# An antibody Fv against a DJ-1/PfpI family protein

Target, a DJ-1/PfpI family protein from Gammaproteobacteria (possibly a single domain): MKKVILFLCQGLEEYEASAFTDAIGWTTTYGMEPVELVTVGLRKKVKCAWNFTIEPEYQLDEIDGDSFDAIAIPGGMSRAGFYEDAFDERLVSLIRKFNNQNKIIASVCVGALPVAKSGALCE

Starting heavy and light variable domains: VH: EVQLVESGGGLVQPGGSLRLSCATSGYTFSEYWIHWMRQAPGKGLEWVAGIDPEDDLKSHNQRFMDRFTISVDKSTSTAYMQMNSLRAEDTAVYYCARKVYPESDDSSRSVIVWGQGTLVTVSS VL: DIQMTQSPSSLSASVGDRVTITCRASQDILNFLNWYQQKPGKAPKLLIYYADRLESGVPSRFSGSGSGTDYTLTISSLQPEDFATYYCQQGLVKAWTFGQGTKVEIK

The predicted pose of the binder on its target:
Amino acid sequence: MKKVILFLCQGLEEYEASAFTDAIGWTTTYGMEPVELVTVGLRKKVKCAWNFTIEPEYQLDEIDGDSFDAIAIPGGMSRAGFYEDAFDERLVSLIRKFNNQNKIIASVCVGALPVAKSGALCE
Amino acid sequence: EVQLVESGGGLVQPGGSLRLSCATSGYTFSEYWIHWMRQAPGKGLEWVAGIDPEDDLKSHNQRFMDRFTISVDKSTSTAYMQMNSLRAEDTAVYYCARKVYPESDDSSRSVIVWGQGTLVTVSS
Amino acid sequence: DIQMTQSPSSLSASVGDRVTITCRASQDILNFLNWYQQKPGKAPKLLIYYADRLESGVPSRFSGSGSGTDYTLTISSLQPEDFATYYCQQGLVKAWTFGQGTKVEIK
Repeated sequence: MKKVILFLCQGLEEYEASAFTDAIGWTTTYGMEPVELVTVGLRKKVKCAWNFTIEPEYQLDEIDGDSFDAIAIPGGMSRAGFYEDAFDERLVSLIRKFNNQNKIIASVCVGALPVAKSGALCE
Repeated sequence: EVQLVESGGGLVQPGGSLRLSCATSGYTFSEYWIHWMRQAPGKGLEWVAGIDPEDDLKSHNQRFMDRFTISVDKSTSTAYMQMNSLRAEDTAVYYCARKVYPESDDSSRSVIVWGQGTLVTVSS
Repeated sequence: DIQMTQSPSSLSASVGDRVTITCRASQDILNFLNWYQQKPGKAPKLLIYYADRLESGVPSRFSGSGSGTDYTLTISSLQPEDFATYYCQQGLVKAWTFGQGTKVEIK
């Protein structure tokens, strides 16, 4: 079973996060290999770009990232606070670990910014 | 082969201090968090703290109330735990450990690799 | 912190017996549960990871099951080398927590 972090930055676009959740949900429904999706954030409550407020299941500081196989990072709106979370050194450090360990890193739109900051795209 | 070797244990008086070392080899030191565990005689295992050597990020078990401080030396691939204000209840075998994520692993597993342990005895 | 409770704390069994050990978490740990074997004077050895995945080199008589908060380790036919203490451990959060252990002894 693959274990995936869905990283929920402040100001994320709701549709981009749901693209990951729907894709994983449909793979399970069609009898493909099961995927465990765990939501992680830097804030107890994340205000999304379009007024949804969502609560990540875990905070980044508490999750054991070494236990996971992949990280997925939806994009968001700069004026909604996305860049503050996307460039947090703890998130960048986690992505760098995933890259160094040859794990899967997936991103949508500006969700690639923390990936670039980590150095993962320089190789 | 991944190896972790603890050292620095011994007999100490209550209120004393010790510094434990964890020398590592066989992997890229910075790629994984390294952790300290302990096991009191006849008791179970307890996580103490962890550190990311690459970015110097730390996580602590709040039960130890900052009496134990962890650090790393990347140039020697060694992790340390400074233990202060030691009490009789701190008597235990102390292990360093890391998770391994094998490069050729066909499963998405992450497993703990343990050192051999070093005994700390706190007694008058 | 996520508390892990094992049952029983000890058991006596004969070679060939089927042995079952249970582990309960204080909250859902999403199958991030490992089983370890520990012999006196040695560090723990991984048997099962992610609730039901057998570690490479571990005999197939060991199996894991469960989900949510309730997990089980089974030894289908106990062998002489299986007399040891067994621990469960949650790996979801960095404050790793272990069950108190189950000692399996010769009857």

Numbering runs sequentially along each chain. Antibody residues are marked heavy or light, and all others are the target's. Every structure and binding outcome here was computed, not measured.

The site included an acidic stretch from Asp61 to Asp69, a patch around Lys3, Val38, Tyr58 and Phe68, and a helix bearing Ser93, Arg96, Lys97, Asn100 and Gln101. Each mutant was made from, and compared with, the best design so far, called the parent sequence.

## The CDR3 loops and light CDR2

With light leucine 92 changed to isoleucine, we'd expect stronger binding than the parent's. Leucine had packed against Tyr58, Ile63 and Phe68. Isoleucine kept only Tyr58 and the backbone hydrogen bond to Asp64, so local contacts did not explain the gain. Branching close to the backbone may have steadied the loop. The swap was carried forward.

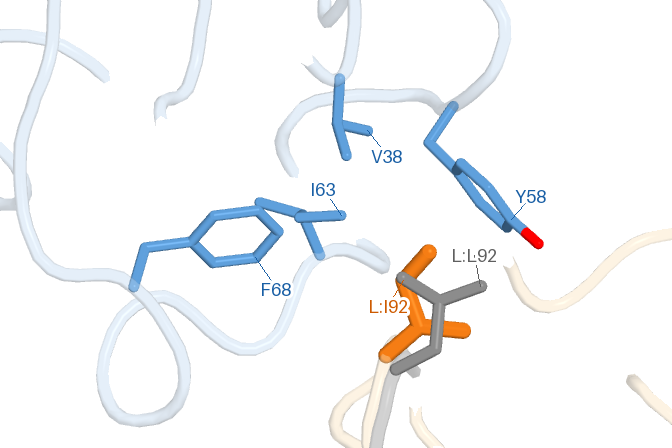
Light leucine 92 to isoleucine near Val38, Tyr58, Ile63 and Phe68, with the old side chain gray, the new one orange and target residues blue. These views use one predicted model apiece and draw its polar contacts as dashes; a bond that most other predictions lack is treated as absent in the text.

As a result of swapping heavy lysine 99 to glutamine, predicted affinity fell sharply. Lysine had formed a salt bridge with Asp64, lain against Asp66 and hydrogen-bonded to Ser67. The mutant could not be placed reliably on the target, suggesting that this acidic stretch needed the positive charge.

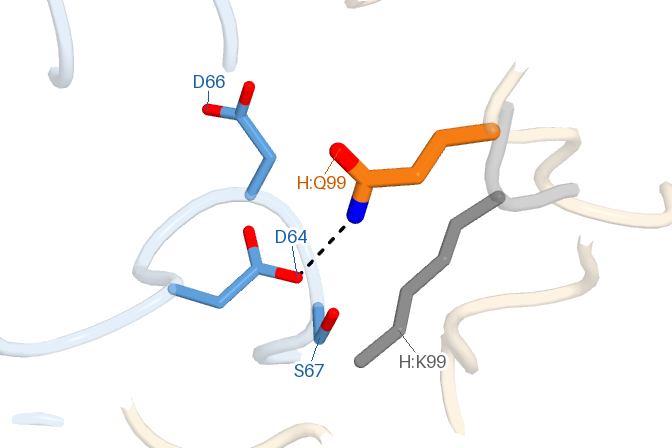
Heavy lysine 99 to glutamine, with Asp64, Asp66 and Ser67.

For light arginine 53 to valine, the model returned essentially unaltered binding. Arginine had only grazed Met1, and valine made no lasting contact, as might be expected at the rim of a site. The parent was kept.

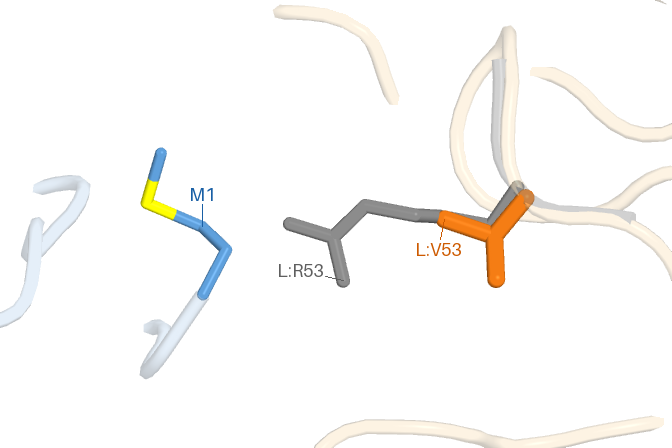
Light arginine 53 to valine, with Met1.

## The CDR1 loops and their partners

There was reason to expect that light aspartate 28 to serine, with light isoleucine 29 to lysine, would make binding much weaker. The aspartate's backbone had hydrogen-bonded to Tyr58, which the isoleucine only brushed. No dependable pose emerged. Position 29 usually points inward to support this loop, where a charge could be disruptive, but neither swap was tested alone.

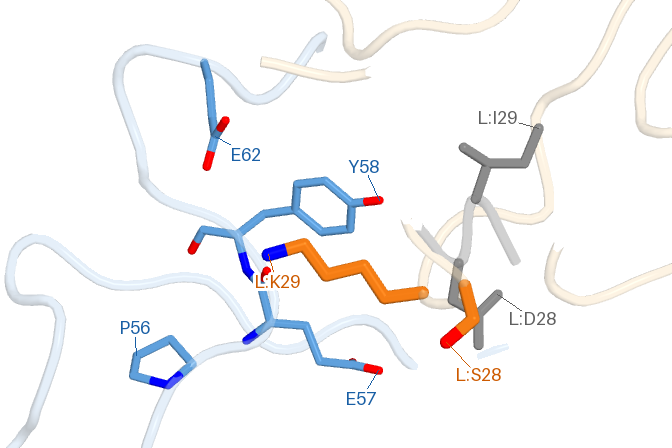
Light aspartate 28 to serine and light isoleucine 29 to lysine, overlaid on the parent's pose, with Pro56, Glu57, Tyr58 and Glu62.

Heavy tryptophan 33 to histidine, together with light tryptophan 96 to histidine, was computed to be unfavorable. Heavy His33 kept the backbone bond to Asp66 and added a side-chain bond, but lost the packing against Lys97. Light His96 still bonded to Asp64. Nearby, heavy Asp55 lost its salt bridge to Arg96. The larger rings may have braced the interface, though their roles could not be separated.

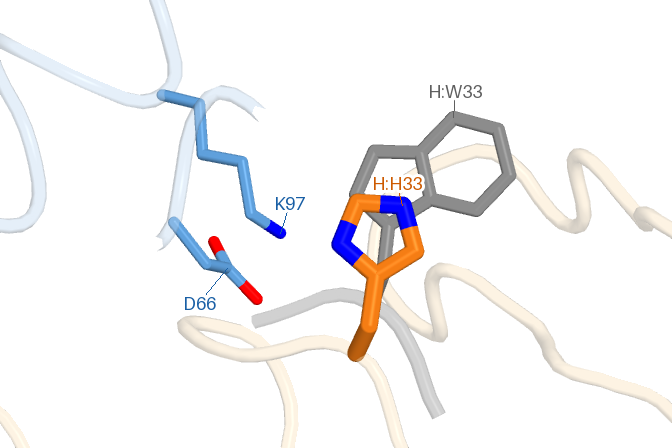
Heavy tryptophan 33 to histidine, with Asp66 and Lys97.

In terms of predicted binding, heavy glutamate 31 to lysine with heavy aspartate 55 to glutamine was neither a gain nor a loss. Heavy Lys31 stayed against Asn100 and Gln101 and added hydrogen bonds along the helix. Heavy Gln55 still bonded to Ser93 and traded the Arg96 salt bridge for a hydrogen bond. These positions seemed tolerant of other polar residues, unless opposing effects canceled. The parent stayed.

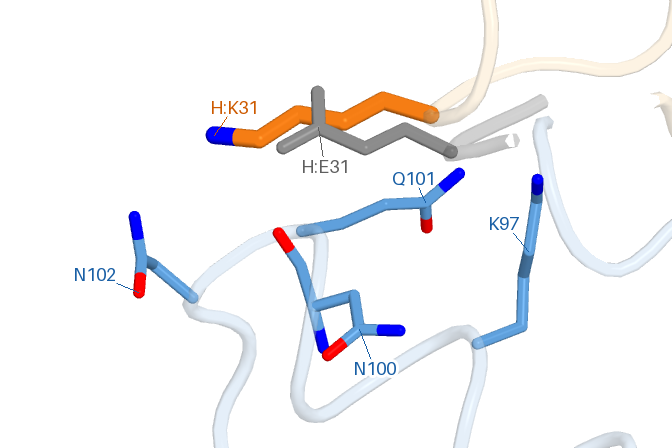
Heavy glutamate 31 to lysine, with Lys97, Asn100, Gln101 and Asn102.

For the light phenylalanine 32 to valine mutant, we'd expect far weaker binding. The ring had nestled among Lys3, Val38, Ser67 and Phe68. Valine was probably too short to fill that space, and the model found no convincing arrangement for the complex.

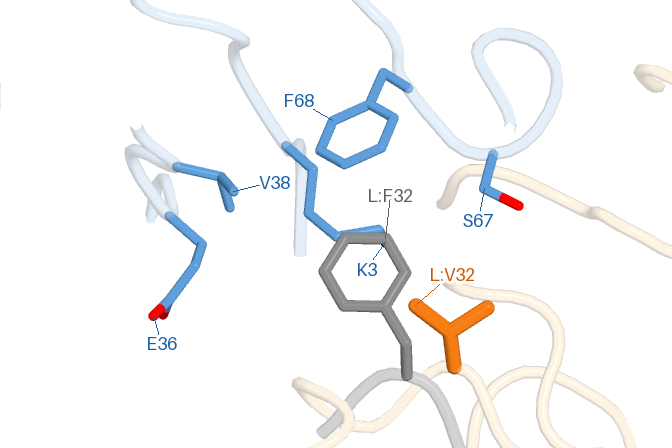
Light phenylalanine 32 to valine, with Lys3, Glu36, Val38, Ser67 and Phe68.

With heavy glutamate 31 to aspartate and light leucine 30 to isoleucine, modelled affinity increased. Aspartate preserved the packing on Asn100 and the backbone bond to Gln101. Isoleucine rested on Glu36 as well as Val38, whereas leucine had reached only Val38. That broader fit may have helped, but the credit belonged to the pair, and both entered the parent sequence.

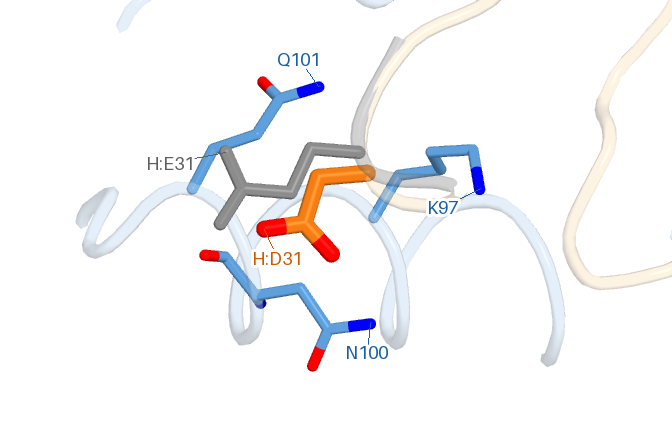
Heavy glutamate 31 to aspartate, with Lys97, Asn100 and Gln101.

## Light CDR3 and the helix-facing heavy loops

Returning light isoleucine 92 to leucine impaired binding in the model. Leucine regained Ile63 and Phe68, but light Ile2 and light Gln27 both lost contact with Tyr58. Isoleucine may therefore have served by seating the surrounding light chain against that tyrosine.

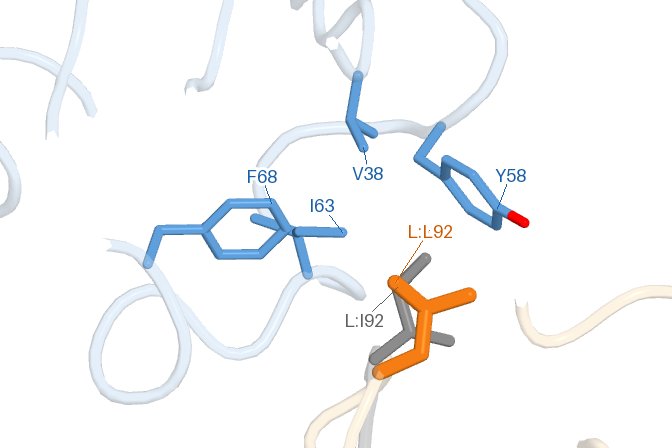
Light isoleucine 92 to leucine, with Val38, Tyr58, Ile63 and Phe68.

Heavy glutamate 54 to leucine with heavy leucine 57 to tyrosine was expected to weaken binding. Both original residues had made only glancing contacts with the helix. Heavy Leu54 packed against Lys97, while heavy Tyr57 skimmed Asp61. Meanwhile, heavy Asp52 lost its bond to Ser93 and heavy Asp55 its salt bridge to Arg96, so the new packing apparently did not repay the polar losses.

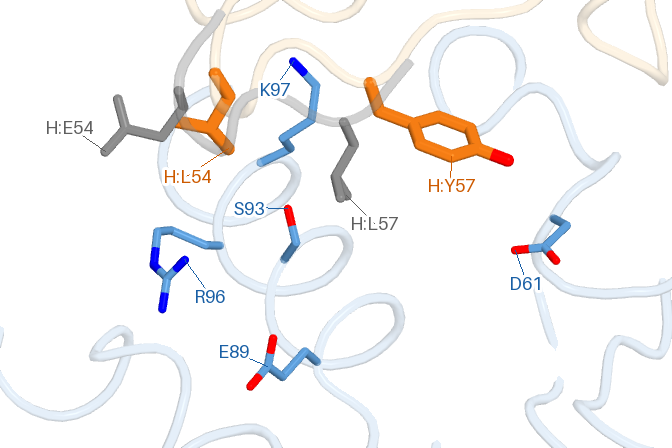
Heavy glutamate 54 to leucine and heavy leucine 57 to tyrosine, with Asp61, Glu89, Ser93, Arg96 and Lys97.

The prediction for heavy tyrosine 32 to lysine was unfavorable. Lysine kept tyrosine's contact with Gln101 and reached Asp66, but brought a positive charge close to Lys103. Repulsion was a plausible cause, along with heavy Lys99 losing its packing against Asp64.

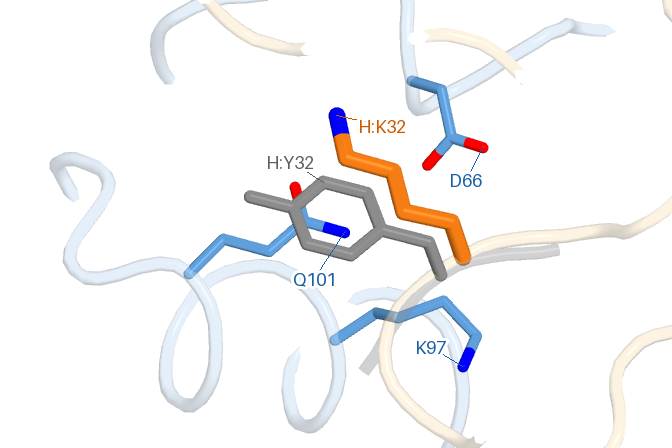
Heavy tyrosine 32 to lysine, with Asp66, Lys97 and Gln101.

For computed binding, light lysine 94 to threonine was a step backward from the parent. Threonine retained the backbone pairing with Glu62 and the packing on Asp64, but not the hydrogen bonds to the backbone of Asp61 and Ile63. Those probably required lysine's long reach and terminal amine.

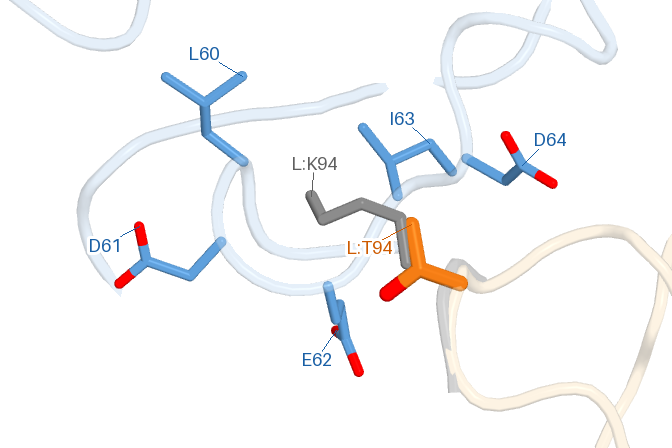
Light lysine 94 to threonine, with Leu60, Asp61, Glu62, Ile63 and Asp64.

## Around Ser67 and Ser93

With light glycine 91 changed to histidine, we'd expect tighter binding than the parent's. Glycine had offered Ser67 only a backbone hydrogen bond. Histidine kept it and added one from its side chain, apparently putting vacant space to use. Heavy Trp33 also settled back against Lys97. This mutant became the parent sequence.

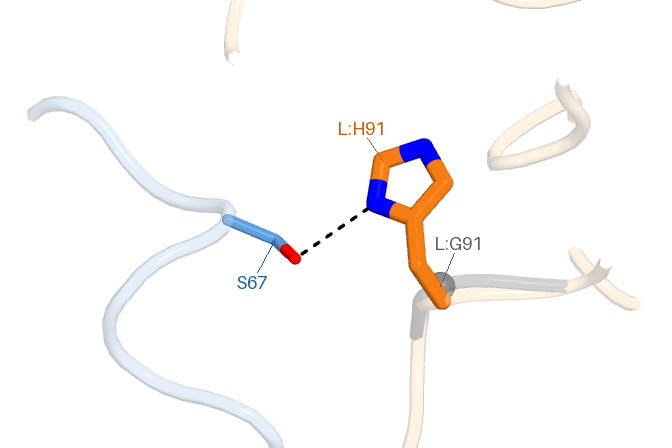
Light glycine 91 to histidine, with Ser67.

When heavy leucine 57 to tyrosine was made alone, predicted affinity decreased. A faint contact with Ser93 again gave way to one with Asp61, and heavy Asp52 lost its Ser93 bond and its packing on Lys97. The bulkier ring seemed able to unsettle this loop without any swap at heavy 54.

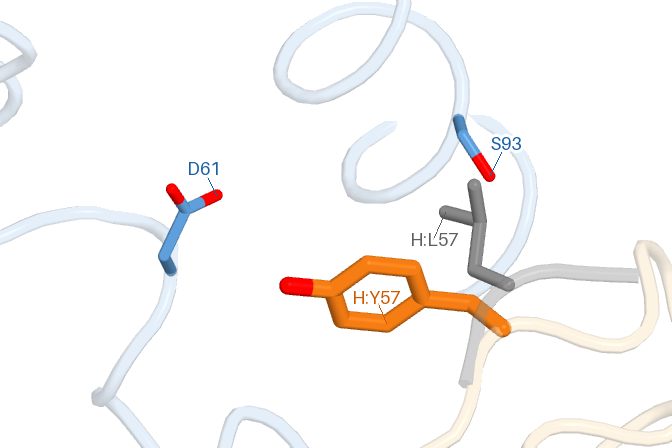
Heavy leucine 57 to tyrosine, with Asp61 and Ser93.

For light isoleucine 92 to leucine combined with light lysine 94 to isoleucine, the model indicated severely impaired binding. Light Leu92 added a contact with Ile63, but light Ile94, like threonine before it, lacked the bonds to the Asp61 and Ile63 backbone. The result agreed with the earlier losses at both positions, although each swap's share was unknown.

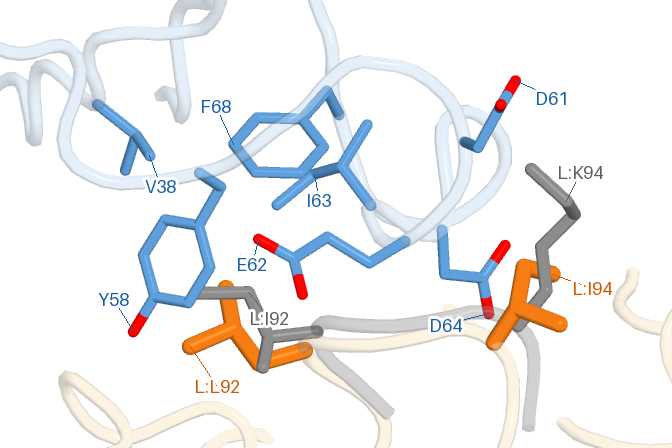
Light isoleucine 92 to leucine and light lysine 94 to isoleucine, with Val38, Tyr58, Asp61, Glu62, Ile63, Asp64 and Phe68.

Light phenylalanine 32 to valine, repeated on the newer parent, was again expected to weaken binding, though less drastically. This time a pose was obtained. Valine touched only Lys3, giving up Val38, Ser67 and Phe68, and light Ile30 also slipped off Val38. This supported the inference that the position needed bulk.

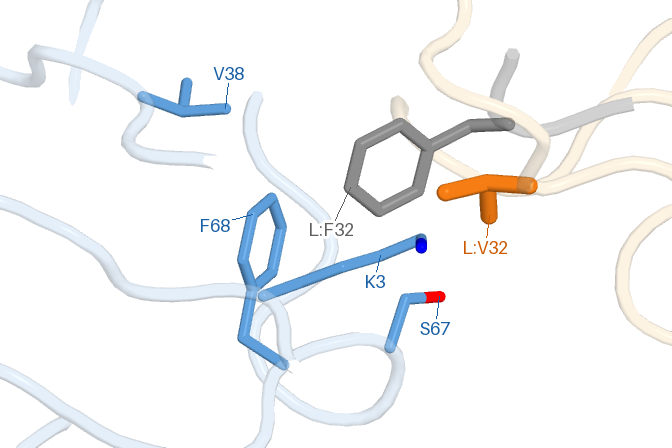
Light phenylalanine 32 to valine, with Lys3, Val38, Ser67 and Phe68.

## What this target wants from a binder

The best design carried heavy Asp31 and light Ile30, His91 and Ile92. It was predicted to bind far better than the starting antibody, with moderate confidence in the modelled interface.

Its sequence: VH: EVQLVESGGGLVQPGGSLRLSCATSGYTFSDYWIHWMRQAPGKGLEWVAGIDPEDDLKSHNQRFMDRFTISVDKSTSTAYMQMNSLRAEDTAVYYCARKVYPESDDSSRSVIVWGQGTLVTVSS VL: DIQMTQSPSSLSASVGDRVTITCRASQDIINFLNWYQQKPGKAPKLLIYYADRLESGVPSRFSGSGSGTDYTLTISSLQPEDFATYYCQQHIVKAWTFGQGTKVEIK

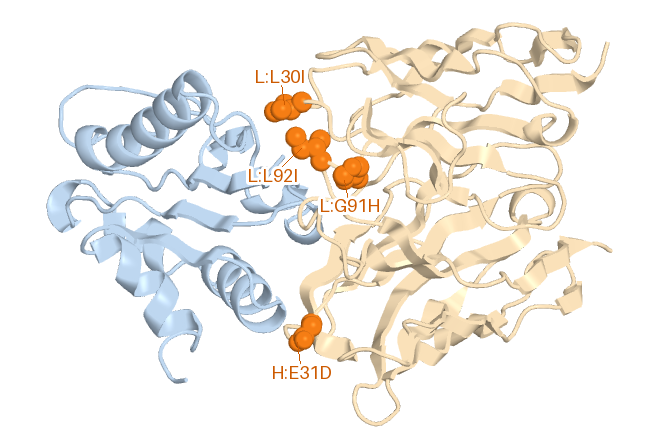
The whole final complex, with the target pale blue, the antibody pale orange and side chains that differ from the start as orange spheres.

Along the acidic stretch, the predictions favored lysine at heavy 99 for Asp64 and at light 94 for the backbone of Asp61 and Ile63, with histidine at light 91 bonding to Ser67. On the neighboring patch, they favored phenylalanine at light 32 and isoleucine over leucine at light 92. Isoleucine at light 30 and aspartate at heavy 31 were supported only as a pair.

Against the helix, the favored designs kept heavy Asp52 and Asp55 facing Ser93, Arg96 and Lys97, and several mutants predicted to bind more weakly had loosened this network. Light 53 tolerated valine, and heavy 31 and 55 accepted a joint polar replacement.

The predictions argued against neutralizing either lysine, shrinking light 32, putting a positive charge at heavy 32 or placing tyrosine at heavy 57. They also disfavored the paired swaps at light 28 and 29, and replacing heavy Trp33 and light Trp96 together with histidine. Extra contacts at the swapped residue were a poor guide unless the surrounding interface held.